Biochemist: The target is dihydrofolate reductase: MSKMILCTDENYGIGCNNSIPWHSKADFEHFKEETVGRMIIMGYNTWKSLPKKPLPKRLNIVLVSRECDDIEKYSDDKNVMFLPEQCLPELIRLNPECVVIGGAKIYKSALPYVNEVIHSTVKGTYTCDTFVRFKDDKRVKLSRFESKTLSDGTIVDYYEIVHVYDDWVDAYQ

The starting minibinder is: DEEEEEEKFEKQMEKNYRQVLKALRLLKKKIKDKKLKKRINKAMKDMIKFLREMGYTSEELDEIAKELDQ

In silico complex, binder last:
Amino acid sequence: MSKMILCTDENYGIGCNNSIPWHSKADFEHFKEETVGRMIIMGYNTWKSLPKKPLPKRLNIVLVSRECDDIEKYSDDKNVMFLPEQCLPELIRLNPECVVIGGAKIYKSALPYVNEVIHSTVKGTYTCDTFVRFKDDKRVKLSRFESKTLSDGTIVDYYEIVHVYDDWVDAYQ
Amino acid sequence: DEEEEEEKFEKQMEKNYRQVLKALRLLKKKIKDKKLKKRINKAMKDMIKFLREMGYTSEELDEIAKELDQ
Repeated sequence: MSKMILCTDENYGIGCNNSIPWHSKADFEHFKEETVGRMIIMGYNTWKSLPKKPLPKRLNIVLVSRECDDIEKYSDDKNVMFLPEQCLPELIRLNPECVVIGGAKIYKSALPYVNEVIHSTVKGTYTCDTFVRFKDDKRVKLSRFESKTLSDGTIVDYYEIVHVYDDWVDAYQ
Repeated sequence: DEEEEEEKFEKQMEKNYRQVLKALRLLKKKIKDKKLKKRINKAMKDMIKFLREMGYTSEELDEIAKELDQ
């Protein structure tokens, strides 16, 4: 089951100035459990924000819009690949064990192609400049099938994408 | 143990590489943008190199490599 995994505050904020304004050790361990041994897919801004990269024990797929210096810098690292953004639909379709890990543009692009959304909500509202309101996306119908609370009060909700709409027709109705 | 887990990860990495290579080959058939095809070809060549360095060989891999050299 292909997935996307995200952590937001209570107002669906995911970051500010390319960084995460909260710290949740419990959510970080949850993230590791959901991603270790898998292919993870991210945008270039998310890649640049990682304090340690590539993330160990995972194949890091970094979607880029154009050539960048990091392609050469990491050319000998088997744990990371830089691929064109246009690869995203086929990557998800043919890799049912993949996990999309951000950022906002990549989450929005991936949502119609993944099977599940794993959404962590940390307690509180933080100052954010980037938001992912995936529940408001009219291209998909979501159904929550599991919810749990982590040790620090972070709520984890599991959603299944149960339908993908034809958005041209729906947009004019 | 650590040695056994590392061997499992390397096998999983090889599988992931083969799956990505398959996805890129299929995507390339659908696109018409020559610049995008060139970027995909470069990525596929690099992946074939890494697969061979990991010891993976197959007739399919050789066929893909020949296609990229045309």

All structures and binding effects here are computed predictions, not experimental measurements.

What do the binder edits E53Q and M54Y, both in helix 2, do in the first round?

Structural biologist: They are predicted to weaken binding, so the starting design remains the parent sequence. Both original residues only graze the target's K78. Tyrosine now rests against it, while glutamine makes no lasting contact. Removing a negative charge near that lysine may be the cost.

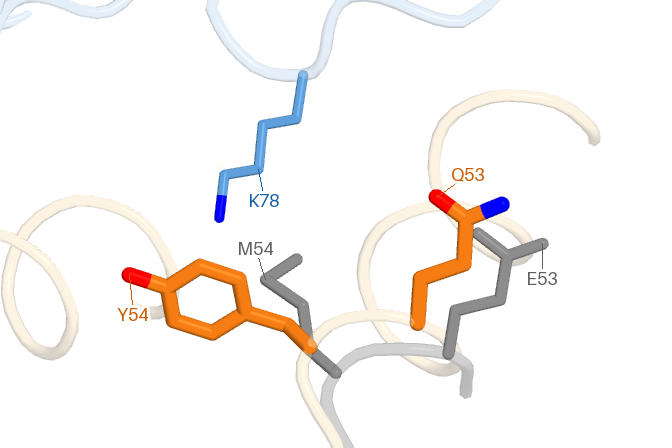
E53Q and M54Y near target K78, with old side chains in gray, new ones in orange and target residues in blue. Each close-up shows one of several predicted models, with close polar atoms joined by dashes; the discussion ignores those that don't recur across predictions.

Biochemist: What about A23W and L27R in helix 1?

Structural biologist: Predicted binding is much weaker. In the parent sequence, A23 sits against target E90 and L94, and L27 against target C87 and E90. The edited binder cannot be placed reliably, so its contacts are unknown. Tryptophan's bulk or arginine's charge may suit this patch poorly.

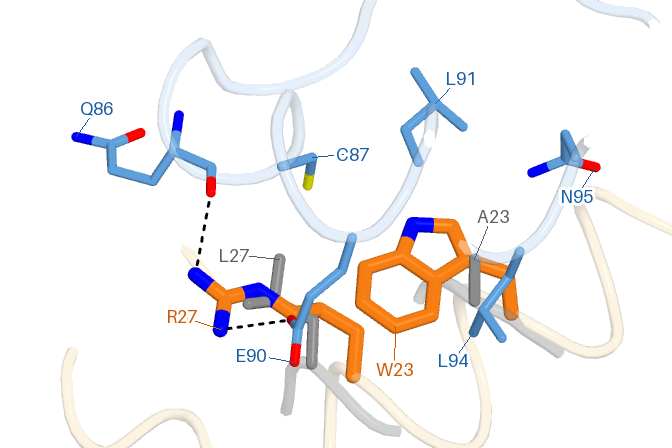
A23W and L27R with target C87, E90, L91 and L94.

Biochemist: And E6W with V20F, in the same helix?

Structural biologist: That pair is predicted to weaken binding sharply. W6 reaches target K57, where glutamate had no stable partner. F20 keeps valine's contacts with target M39 and L91 and adds L59, I61, M81 and L83. However, binder M13 and N16 each lose a contact, so the ring may disturb how the helix sits.

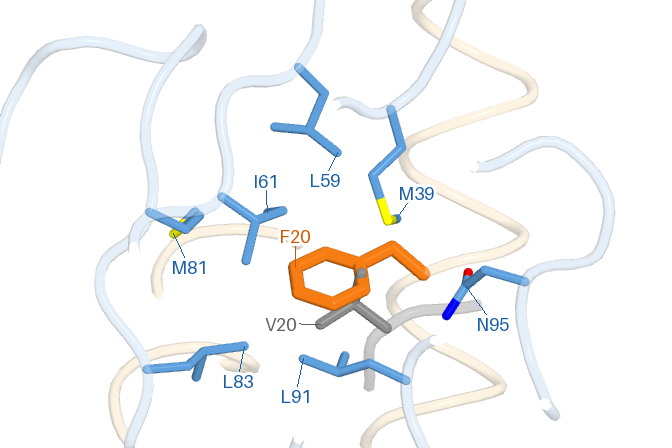
V20F with target M39, L59, I61, M81, L83 and L91.

Biochemist: How do Y17P in helix 1 and L36F in helix 2 fare?

Structural biologist: Binding is expected to weaken greatly, and no reliable bound arrangement emerges. Binder Y17 normally lies against target L59, K78 and M81 and hydrogen-bonds to the K78 backbone, while binder L36 meets target P84 and Q86. Proline removes the ring and tends to break helices, making it the likelier culprit.

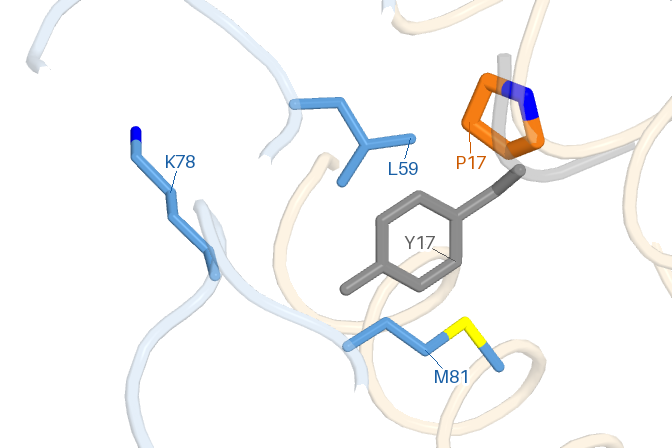
Y17P with target L59, K78 and M81.

Biochemist: What happens with R39I and M47V in helix 2?

Structural biologist: Predicted binding is about the same, and neither is kept. R39 hydrogen-bonds to the backbone of target V64 and S65. Isoleucine cannot, but it stays on target P84 and adds E67, I71 and L83, perhaps an even trade. V47 touches target M81, as methionine did.

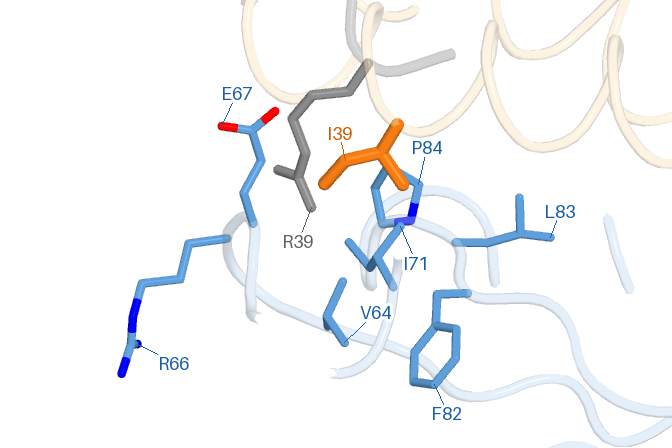
R39I with target V64, E67, I71, L83 and P84.

Biochemist: What of N16Q in helix 1 and D46K in helix 2?

Structural biologist: They are predicted to strengthen binding, and both enter the parent sequence. The longer Q16 retains contact with target M39 and L59 and hydrogen-bonds to the G37 backbone. D46 had no stable partner, whereas K46 bonds to the backbone of target Y74 and V80 and lies along S75 and M81. Lysine's amine suits backbone carbonyls, though either edit could account for the gain.

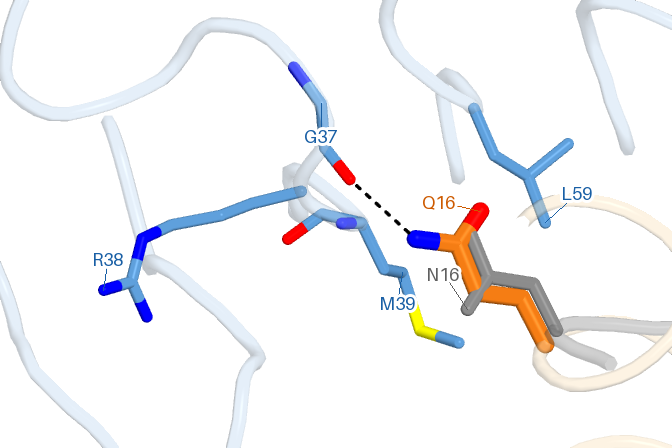
N16Q with target G37, R38, M39 and L59.

Biochemist: How about L27M and K30A in helix 1?

Structural biologist: Modelled binding hardly changes, so the parent sequence stands. M27 keeps leucine's contacts with target Q86 and C87 and adds E90. Alanine gives up the salt bridge from binder K30 to target E90, but also removes a positive charge near target R93. Those effects may cancel.

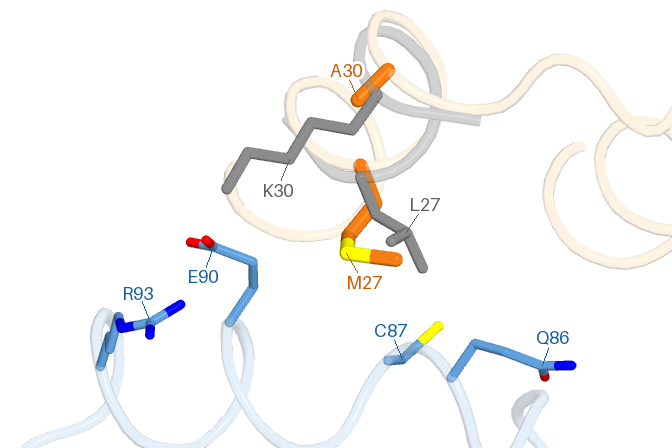
L27M and K30A with target Q86, C87, E90 and R93.

Biochemist: And E10S with L24Y, also in helix 1?

Structural biologist: Predicted binding stays level, and both are set aside. Serine loses glutamate's faint contact with target K78. Position 24 stays on target L83 but exchanges C87 for P84. The binder shifts, perhaps to accommodate the ring, and its Q12 replaces Q16 in bonding to target G37.

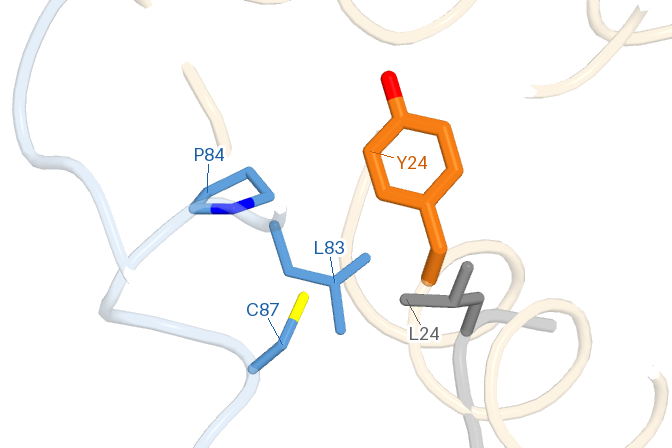
L24Y with target L83, P84 and C87.

Biochemist: What comes of Y17Q and A23F in that helix?

Structural biologist: A large loss of binding is predicted. Q17 preserves the hydrogen bond to the target's K78 backbone and still meets L59 and M81. F23 adds target C87 to alanine's contacts, but binder V20, K22 and L24 lose their hold on target L91, L94 and C87, respectively. Bulk at 23 may prop the helix away, although losing the tyrosine ring could also matter.

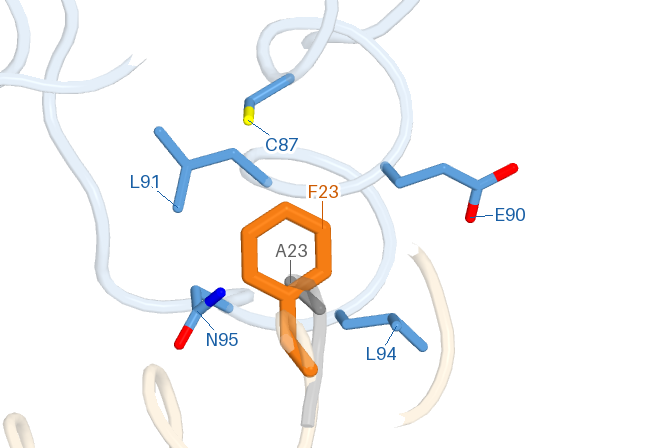
A23F with target C87, E90, L91 and L94.

Biochemist: What do L36I and I40L do in helix 2?

Structural biologist: They leave predicted binding much as it was and are not adopted. I36 covers target P84 and Q86 just as leucine did, and L40 sits more firmly against P84. This patch seems to accept either hydrophobic shape.

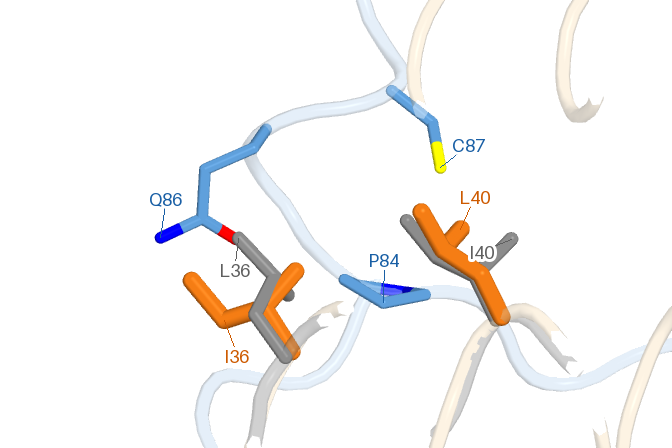
L36I and I40L with target P84, Q86 and C87.

Biochemist: How does the round with M13D and K22A, in helix 1, turn out?

Structural biologist: These edits are predicted to weaken binding. Aspartate forms a salt bridge with target K78 but gives up methionine's packing against K78 and N79. Alanine scarcely reaches target L94, which K22 leaned on. The new charge pair may not repay the lost packing.

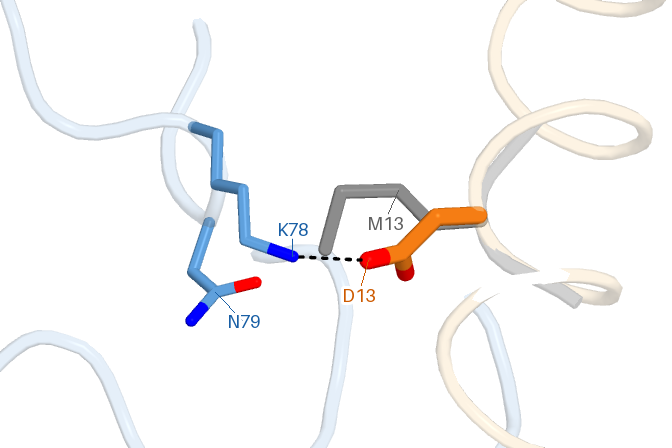
M13D with target K78 and N79.

Biochemist: And Q19S with L24W, along the same helix?

Structural biologist: No real change in binding is predicted, so neither is retained. Serine hydrogen-bonds to target N95, where glutamine simply rested. W24 meets target L83 and P84 instead of L83 and C87. The binder repositions, gaining contacts through its L26 and I31 while losing some through M13, Y17 and V20.

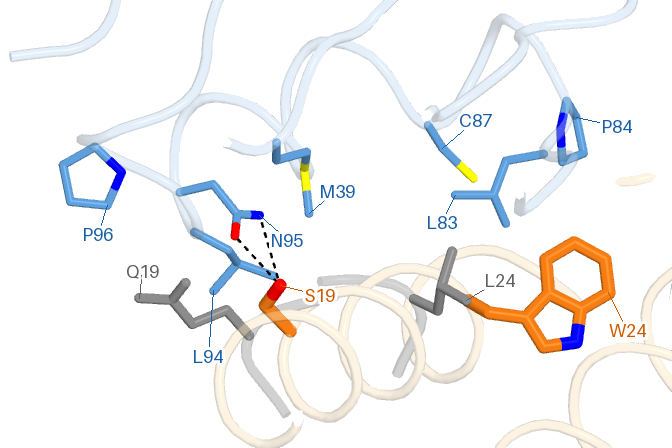
L24W and Q19S with target L83, P84, C87 and N95.

Biochemist: What about V20T and L27V in helix 1?

Structural biologist: Binding is predicted to strengthen, and the parent sequence takes both. T20 leaves target M39, stays against L91 and hydrogen-bonds to N95. Threonine is about valine's size, so it plausibly adds a polar partner without crowding. V27 keeps target C87 and swaps Q86 for E90. The two contributions cannot be separated.

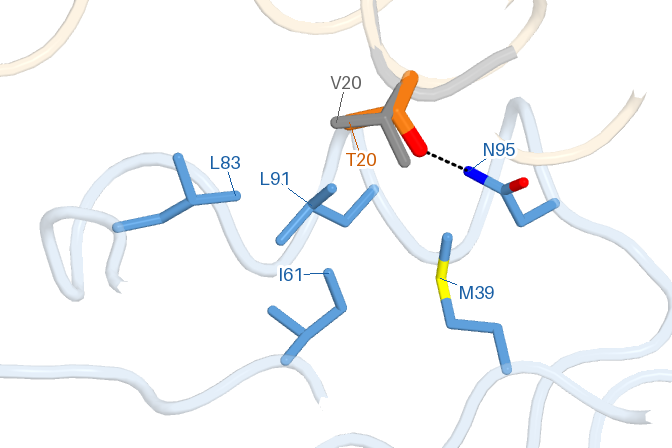
V20T with target M39, L91 and N95.

Biochemist: What is the effect of K38R and K42R in helix 2?

Structural biologist: Computed binding is essentially unchanged, and the lysines stay. Neither residue at 38 engages the target. K42 only brushes target E67 and E72, while R42 forms a salt bridge with E67 and touches I71. Binder T20 and F50 lose contact with target L91 and M81, respectively, possibly offsetting that.

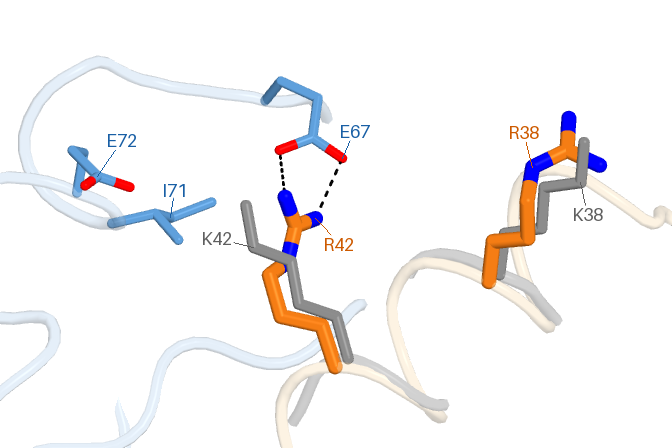
K42R and K38R with target E67, I71 and E72.

Biochemist: And L26K in helix 1 with R39F in helix 2?

Structural biologist: Binding is predicted to hold steady, so these are not carried forward. K26 settles against target E90 and L94, which leucine only skimmed. F39 replaces arginine's backbone hydrogen bonds with packing that takes in target V64, I71, F82 and L83. As with isoleucine, nonpolar contact seems a workable substitute.

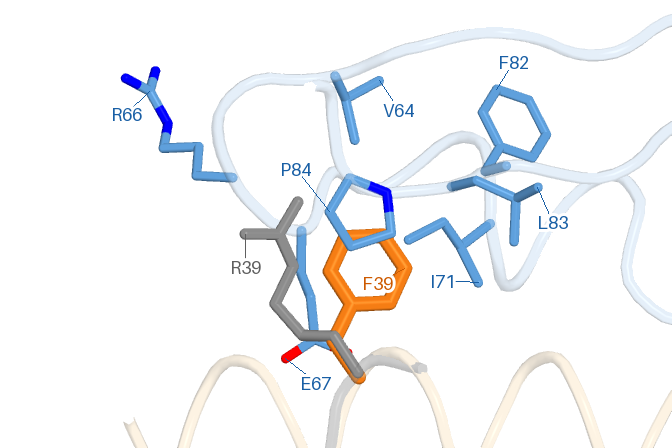
R39F with target V64, E67, I71, F82, L83 and P84.

Biochemist: How do A43V and K46R fare in helix 2?

Structural biologist: They make little difference to predicted binding, and the parent sequence stands. Valine firms up alanine's marginal contact with target L83. R46 still touches target S75 but loses lysine's bonds to the Y74, D77 and V80 backbone. Either valine compensates or those bonds matter less than they appear to.

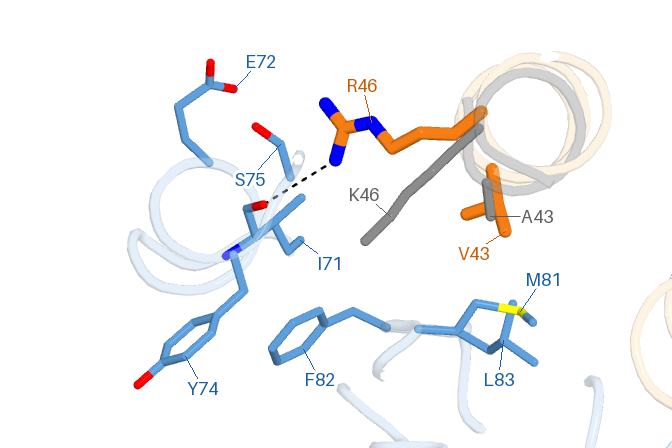
K46R and A43V with target Y74, S75, M81 and L83.

Biochemist: What about F9E in helix 1 and I64T in helix 3?

Structural biologist: Predicted binding is similar, and neither is kept. F9 lies against target G37, K57 and R58, whereas glutamate only grazes K57. Position 64 makes no lasting target contact either way. The ring appears dispensable, though the contacts do not clearly explain why.

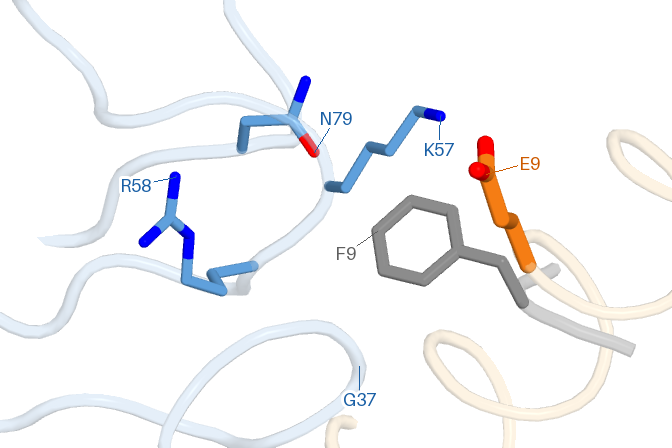
F9E with target G37, K57 and R58.

Biochemist: Which design is best overall?

Structural biologist: The one carrying N16Q, V20T, L27V and D46K. It is predicted to bind far more strongly than the start, with a confidently modelled interface. Its sequence is: DEEEEEEKFEKQMEKQYRQTLKALRLVKKKIKDKKLKKRINKAMKKMIKFLREMGYTSEELDEIAKELDQ

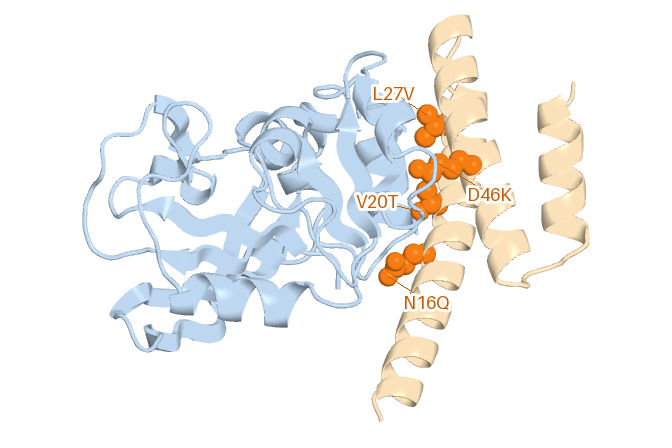
The final complex, with the target pale blue, the binder pale orange and side chains that differ from the start as orange spheres.

Biochemist: So what does this target want from a binder?

Structural biologist: The predictions favor two helices covering the target's hydrophobic L59, M81, L83, P84, L91 and L94, supported by hydrogen bonds. On binder helix 1, that means methionine at 13, glutamine at 16, tyrosine at 17, and compact threonine, alanine and valine at 20, 23 and 27. On helix 2, they favor aliphatic residues at 36 and 40 and lysine at 46, reaching the target's backbone. Binder position 24 tolerates aromatic rings, and 39 accepts either arginine or a hydrophobic side chain.

The predictions argue against large rings at binder positions 20 and 23, replacing Y17, and shortening 13 and 22 together. Because the edits come in pairs, each single-position preference is an inference. Fit appears to matter more than simply touching more of the target.